The target is a Trigger factor C-terminal domain-containing protein from Candidatus Sungbacteria.

Target sequence: MDIAKITDAFRTNIIEELGLEILPDEQKLRLLDKMASLAETRLMIRVGEKLSEAERAEFSNLMTEGDSEKIFAWLAGHGINVEEWLLEEVARLKSELQEQAKAVD

Starting nanobody, numbered sequentially along the chain: QVQLVESGGGLVQPGGSLRLSCAASGFISINTAMSWVRQAPGEGFEWVSSINKIFGTSDGDSAKGRFTTSRDDAKNTLYLQMSNLQPEDTGVYYCATILYRGFKPTLDSWGQGTQVTVSS

This is the structural model for those sequences.
């Protein structure tokens, strides 16, 4: 699963639930991009917490190479399923935003 | 966009030391790396080092053993401590931010650079 699919997962539910369908399309896309970026940031923090100091250093070098397939394989070898963890962070963020929307009403 | 301003460059003799600074203004997210990149006269760009708050420092071959990269979060400032400088280290040193999207690096912002000259 890639970032575009995750952005779409946010879009299919959260725009309607937050009453944002009247926003211009450009603003909707910027909001969804920011939300996807936040979910990815939460994923990266979680990955960093799972890894040891030595593993974080190794992973840091791997990230500068920018080979996503190699990164995903390396993380899988360390017990980290990137797509599964990212979807978990997306679901958590959607739930938080839905709770905030209820509190305003 | 973050604004980046490098300083601390200058003329030193071989074996000398310099400390470069990069002051950042604006927000830098936790998943953004700050990096040093250099360009020698007539050559392409060479990655020197990067630092990411979550995963730590990554050093290029030219930096290992001689250069130390650090970051002061309170001052929003990146440092490069260079030691045992040689003529090959001459060039313009740039500070840059790198965003990761799907673990792919993208150059985001980039300063004007500071000149380092190592000559007797």
């Amino acid at each position: 699963m890639d970032i575009a699919k995750i952005t779409d997962a946010f879009r299919t539910n959260i725009i309607e639930e937050l009453g944002l369908e009247i926003l211009p399309d450009e603003q909707k896309l910027r909001l969804l991009d920011k939300m996807a970026s936040l979910a990815e940031t939460r994923l990266m923090i979680r990955v960093g917490e799972k890894l040891s100091e030595a593993e974080r250093a190794e992973f840091s070098n791997l990230m500068t190479e920018g080979d996503s397939e190699k990164i995903f394989a390396w993380l899988a070898g360390h017990g980290i399923n990137v797509e599964e963890w990212l979807l978990e962070e997306v679901a958590r963020l959607k739930s938080e935003l839905q709770e905030q929307a209820k509190a305003v009403d | 966009q973050v604004q980046l301003v490098e300083s601390g460059g200058g003329l030193v003799q071989p074996g000398g030391s310099l400390r470069l600074s990069c002051a950042a203004s604006g927000f830098i997210s936790i998943n953004t790396a700050m990096s040093w990149v250099r360009q020698a006269p007539g050559e392409g760009f060479e990655w020197v080092s990067s630092i990411n708050k979550i995963f730590g420092t990554s050093d290029g071959d030219s930096a290992k053993g001689r250069f130390t990269t650090s970051r002061d979060d309170a001052k929003n400032t990146l440092y490069l401590q260079m030691s045992n400088l040689q003529p090959e280290d001459t060039g313009v040193y740039y500070c840059a931010t790198i965003l990761y999207r799907g673990f792919k690096p993208t150059l985001d912002s980039w300063g004007q650079g500071t000149q380092v000259t190592v000559s007797s």

All structures and binding effects here are computed rather than measured, and may be mistaken.

## Mutant 1: S58D

The binder's S58, in CDR2, rests against target S60 and N61 and hydrogen-bonds to N61. What does aspartate do here?

Prediction: Binding is expected to be weaker, so the starting design remains the baseline. The mutant cannot be placed reliably on the target. A larger, charged group may fit poorly where the small hydroxyl sat.

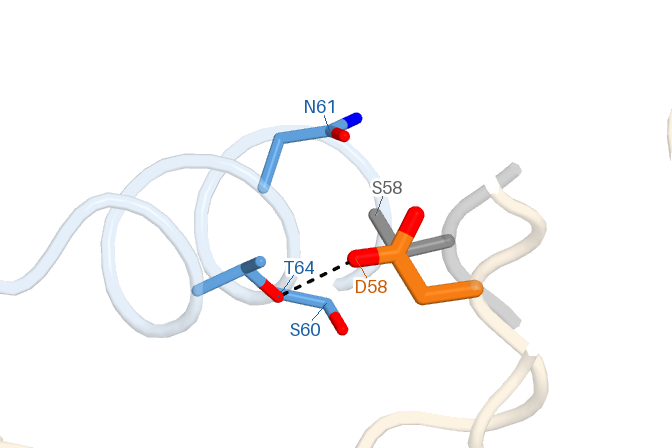
S58D near target S60, N61 and T64, with the old side chain gray, the new one orange and target residues blue. Dashes in these pictures mark polar contacts in a single prediction; some don't hold up in repeat predictions, and the text doesn't count them.

## Mutant 2: S58L+R101K

Leucine replaces the serine that bonds to target N61, and lysine replaces CDR3's R101, which forms a salt bridge with target D33. How does the pair fare?

Prediction: This is expected to be a weaker binder, with no dependable binding position. Leucine's side chain cannot hydrogen-bond and lysine offers fewer bonding groups than arginine, so either change could be responsible.

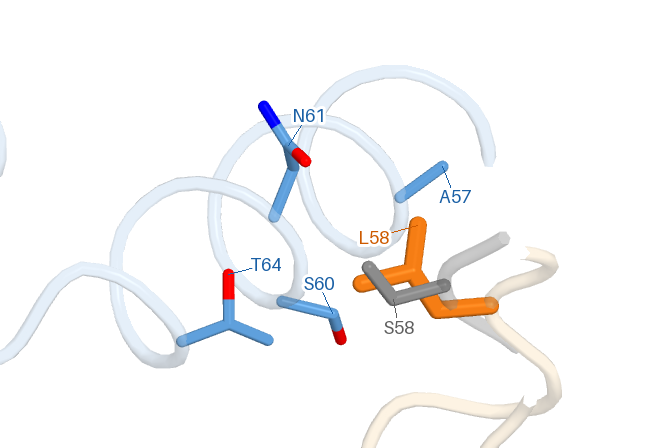
S58L beside target A57, S60, N61 and T64.

## Mutant 3: I30L+N52F

In the binder, CDR1's I30 touches target I45, while CDR2's N52 has no lasting contact. What follows from leucine and phenylalanine at these positions?

Prediction: Predicted binding is stronger, and both changes enter the baseline. L30 reaches target T41 as well as I45, and F52 lies against target S60 and M63. Binder S58 gains a hydrogen bond to T64, and binder Y100 one to the M63 backbone, while binder F55 trades G48 and M63 for R56. Burying more nonpolar surface probably helps, though neither change can be credited alone.

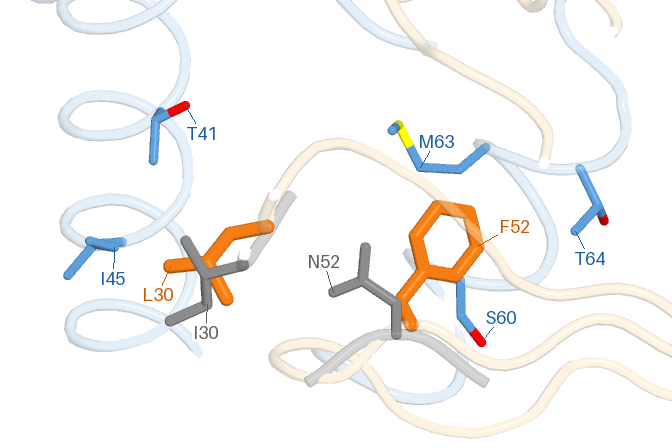
I30L+N52F with target T41, I45, S60, M63 and T64.

## Mutant 4: G56P

The binder's G56, in CDR2, only grazes target S60. What happens with proline?

Prediction: Predicted binding is much weaker. P56 meets target R56 and the binder shifts. Some contacts form, but binder L30 loses target I45, and binder F55 loses V47 and S60. Proline's ring restricts the backbone and may prevent a loop shape that glycine allows.

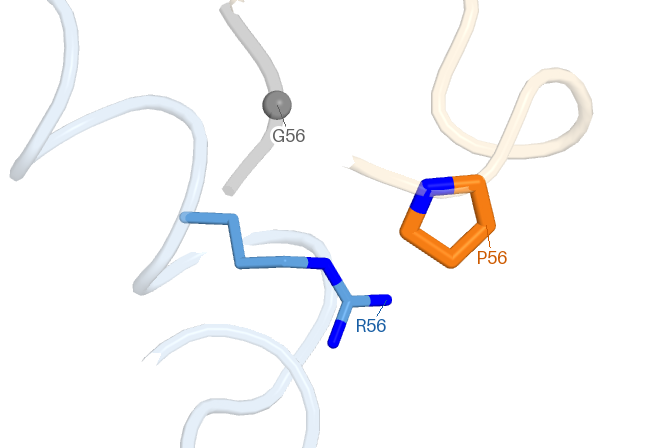
G56P by target R56, with the old binder laid onto the new pose.

## Mutant 5: N31Y+R101N

Binder N31, in CDR1, touches target M44, and binder R101 pairs with target D33. What if they become tyrosine and asparagine?

Prediction: The mutant is expected to be a far weaker binder, and its placement is uncertain. Asparagine cannot form the salt bridge, and tyrosine may be too bulky for position 31, but their effects cannot be separated.

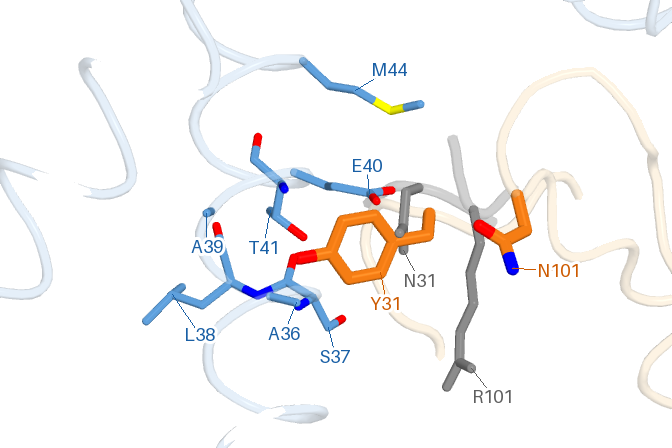
N31Y+R101N laid onto the baseline's pose, near target A36 through T41 and M44.

## Mutant 6: K104G

The binder's K104, in CDR3, just brushes target S68. Does removing its side chain matter?

Prediction: Weaker binding is predicted. G104 still brushes S68, and binder S58 loses touch with target S60. These contacts explain little; glycine may make CDR3 too flexible.

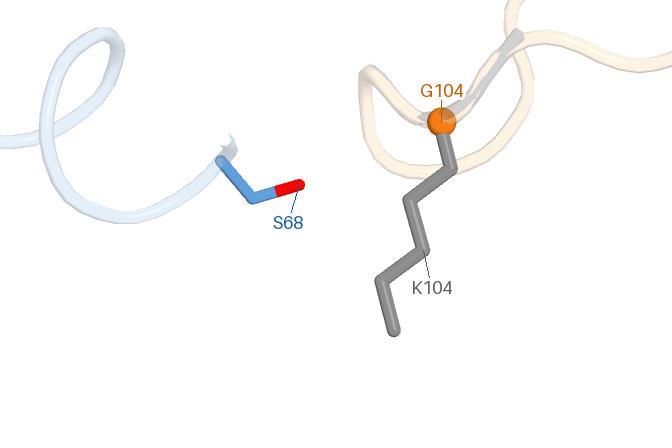
K104G next to target S68.

## Mutant 7: L30G+S50D

Binder L30 lies against target T41 and I45, and CDR2's S50 makes only a faint contact with target T64. How do glycine and aspartate compare?

Prediction: Expected binding falls sharply. The binder adopts a different pose, in which neither new residue keeps a steady hold on the target. Lost nonpolar contact at 30, an awkward charge at 50, or both could be the cause.

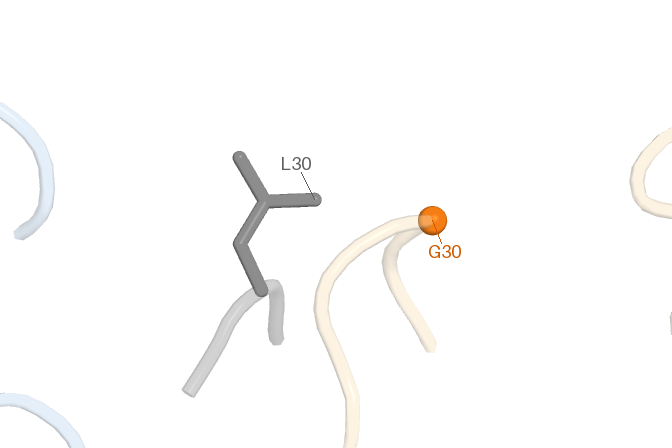
L30G with the old binder laid onto the new pose, and no target residue close enough to draw.

## Mutant 8: Y100F

In CDR3, the binder's Y100 leans on target M63 and hydrogen-bonds to its backbone. What is the effect of removing the hydroxyl?

Prediction: This mutant is expected to bind more weakly. F100 keeps the contact with M63 but loses the hydrogen bond, which suggests that the hydroxyl adds something the ring alone cannot supply.

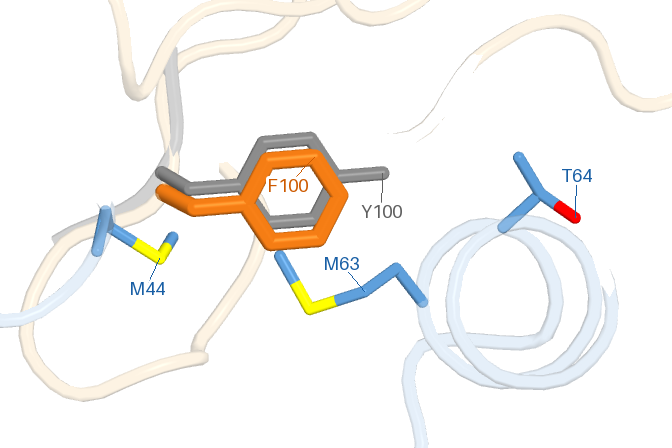
Y100F with target M44, M63 and T64.

## Mutant 9: F103M

The binder's F103, in CDR3, sits among target L43, M44, F59, M63, I71, F72 and V82, and its backbone hydrogen-bonds to S68. What does methionine do there?

Prediction: Predicted binding is weaker. M103 touches only target I3 and M63, and the binder moves. Binder S50 gains contacts with target S60, N61 and T64, but binder L30 loses I45, and binder F55 loses V47 and S60. A broad, rigid ring probably fills this hydrophobic pocket better than a slender, flexible chain.

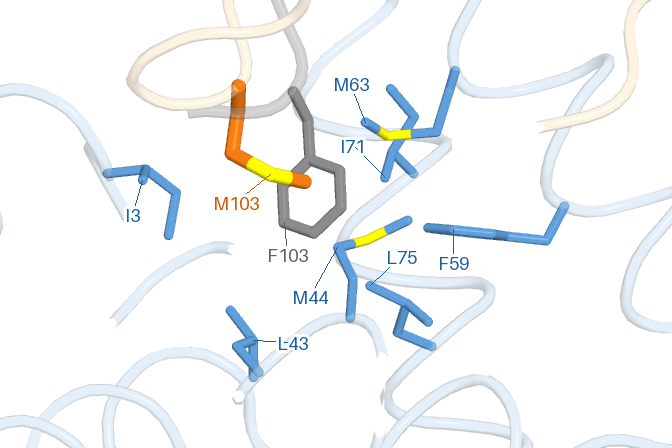
F103M with target I3, L43, M44, F59, M63, I71 and L75.

## Mutant 10: S58R

Binder S58 sits against target S60 and N61 and now hydrogen-bonds to both N61 and T64. How does arginine fare?

Prediction: A much weaker binder is expected, with no reliable position on the target. Arginine can donate hydrogen bonds, but is probably too long for a site so close to the target helix.

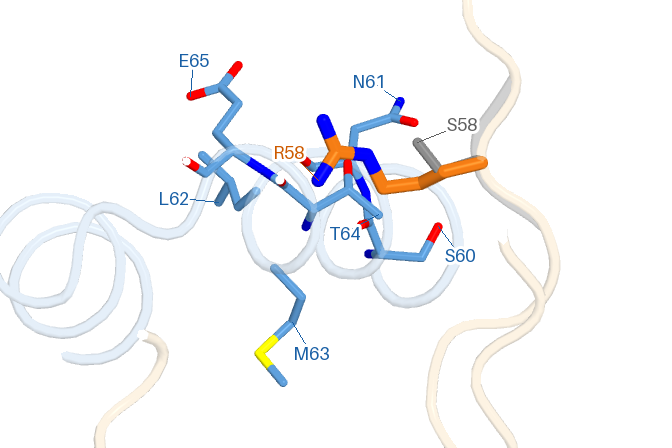
S58R laid onto the baseline's pose, beside target S60 through E65.

## Mutant 11: F55W

The binder's F55, in CDR2, contacts target M44, V47, R56, F59 and S60. What comes of enlarging it to tryptophan?

Prediction: Predicted binding is far weaker. W55 keeps M44, R56 and F59 and reaches M63, but loses V47 and S60. The larger ring may not seat as well between the helices, although the contacts alone hardly explain so large a drop.

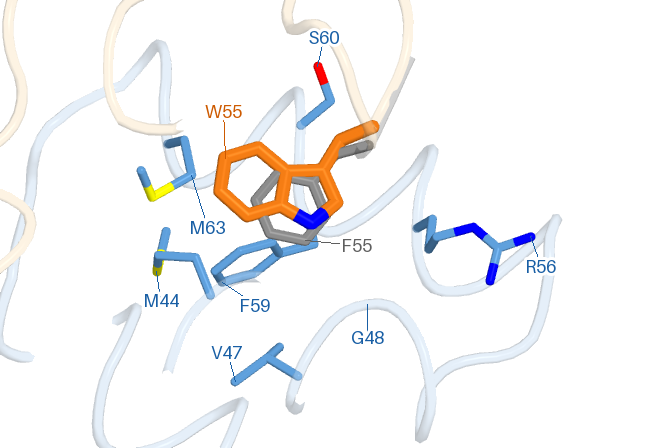
F55W among target M44, V47, G48, R56, F59, S60 and M63.

## Mutant 12: N31H

Binder N31 touches target M44. What difference does histidine make?

Prediction: Expected binding is about the same, and the baseline keeps N31. H31 lies against target T41 and M44 and hydrogen-bonds to S37 and T41, while binder R101 gains a salt bridge with target E40. The new polar bonds may merely repay the cost of giving up bonds to water.

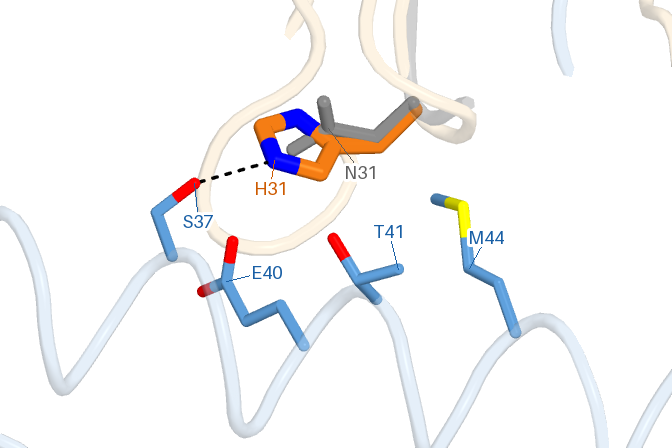
N31H with target S37, E40, T41 and M44.

## Mutant 13: L30V+P105S

Binder L30 covers target T41 and I45, and CDR3's P105 rests on G66 in a target loop. What happens with valine and serine?

Prediction: Binding is predicted to be much weaker, and no trustworthy pose emerges. Valine has a shorter reach than leucine, and serine lacks proline's rigidity. Either loss could account for the result.

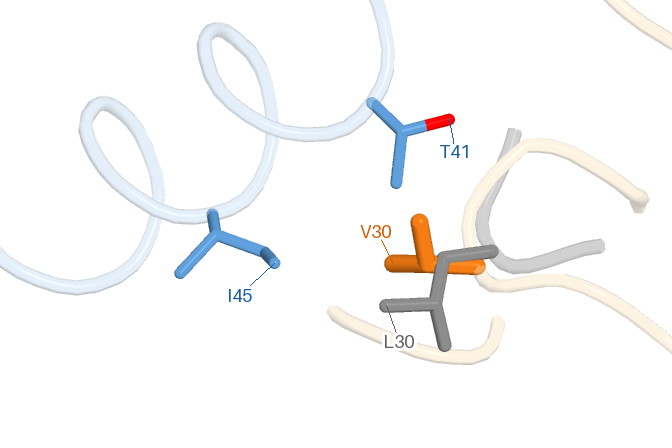
L30V laid onto the baseline's pose, near target T41 and I45.

## Mutant 14: D59A+G102R

The binder's D59, in CDR2, skims target N61, and CDR3's G102 makes a backbone hydrogen bond to target E40. What do alanine and arginine bring?

Prediction: Predicted binding is essentially unchanged, and neither change is kept. A59 still skims N61. R102 touches target M1 and I3 and forms a salt bridge with E40 in place of the backbone bond, while binder S58 loses target S60. Position 102 appears to have room for a large side chain, though gains and losses in this pair may cancel.

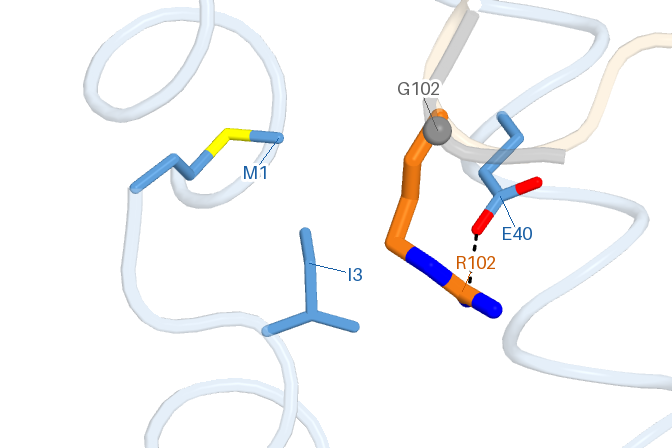
G102R with target M1, I3 and E40.

## Mutant 15: S58E

Binder S58 adjoins target S60, with hydrogen bonds to N61 and T64. What is the outcome with glutamate?

Prediction: This is expected to be a far weaker binder, with no clear binding position. Acidic, basic and nonpolar replacements have all lowered predicted binding, though leucine came with a second change. That points to a need for serine's small size and hydroxyl rather than for a particular charge.

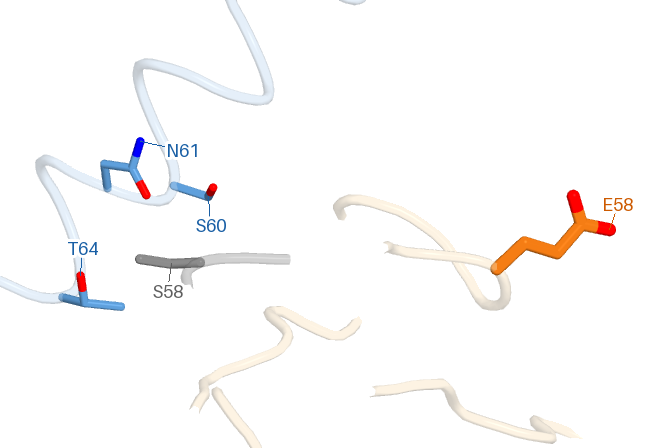
S58E laid onto the baseline's pose, by target S60, N61 and T64.

## Mutant 16: G102Y

Binder G102 engages target E40 through a backbone hydrogen bond. How does tyrosine compare?

Prediction: Stronger binding is predicted, and G102Y joins the baseline. Y102 keeps the backbone bond and lays its side chain against target I3, I6, E40 and L86. Binder R101 switches its salt bridge from D33 to E40, and binder F55 exchanges S60 for G48. The ring probably helps by covering nonpolar surface that glycine left open, and may suit that surface better than charged arginine.

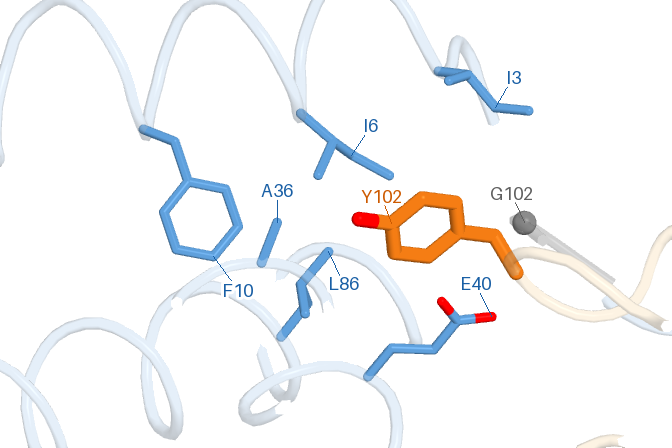
G102Y with target I3, I6, F10, A36, E40 and L86.

## Mutant 17: N31L

Binder N31 still contacts target M44. What does leucine do in its place?

Prediction: The mutant is expected to be a stronger binder and becomes the baseline. L31 lies against target E40 and M44. Binder R101 regains its salt bridge with D33 and touches S37, and the backbone of binder F103 hydrogen-bonds to target S68. A medium-sized nonpolar chain probably suits methionine and the carbon stem of glutamate better than polar asparagine or histidine does.

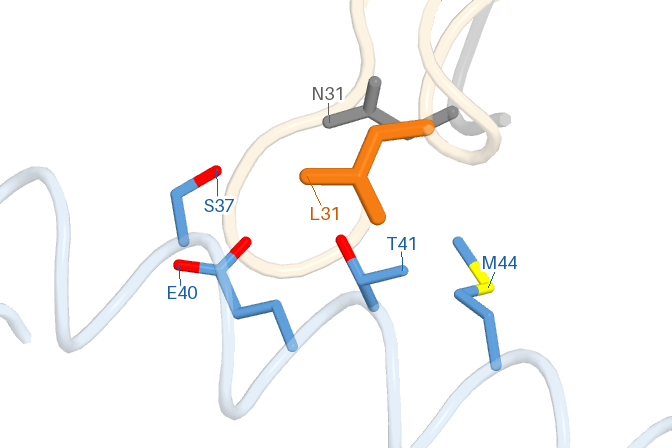
N31L with target S37, E40, T41 and M44.

## What does this target want from a binder?

The best design overall carries I30L+N31L+N52F+G102Y. It is expected to be a much stronger binder than the starting nanobody, and its interface is predicted with confidence.

Final sequence: QVQLVESGGGLVQPGGSLRLSCAASGFISLLTAMSWVRQAPGEGFEWVSSIFKIFGTSDGDSAKGRFTTSRDDAKNTLYLQMSNLQPEDTGVYYCATILYRYFKPTLDSWGQGTQVTVSS

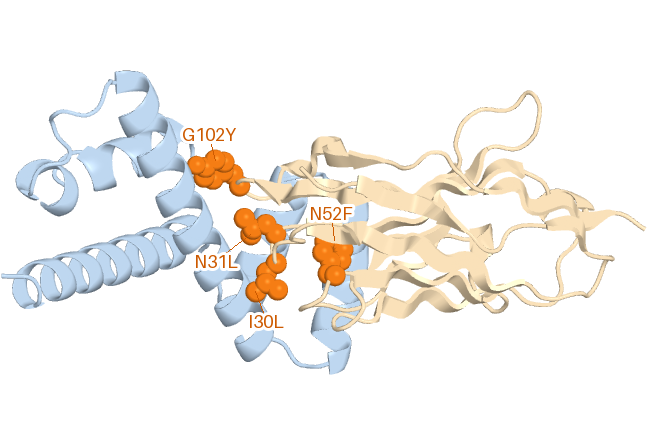
The whole final complex, with the target pale blue, the binder pale orange and side chains that differ from the start as orange spheres.

The predictions favor nonpolar side chains fitted closely to the target's helices. Binder F103 fills the pocket formed by target L43, M44, F59, M63, I71, F72, L75 and V82, and binder F55 sits against M44, V47, G48, R56 and F59. Phenylalanine is preferred to the alternative tried at each. Around them, binder L30 and L31 cover target E40, T41, M44 and I45, binder F52 covers S60 and M63, and binder Y102 reaches I6 and E40. The support for L30 and F52 comes mainly from their joint introduction.

The favored polar contacts are specific: a small serine at binder position 58 for target N61 and T64, and a tyrosine hydroxyl at 100 for the target's M63 backbone. Binder R101 pairs with target D33 and E40 and seems worth keeping, although it was only ever changed alongside another residue.

The predictions argue against larger or charged residues at binder position 58, tryptophan at 55, methionine at 103, proline at 56 and glycine at 104. Shrinking L30 also looks risky, though the evidence comes only from paired changes. Extra hydrogen bonds and salt bridges do not always improve predicted binding. The gains come with added nonpolar contact at the edges of the interface, while its central rings stay in place.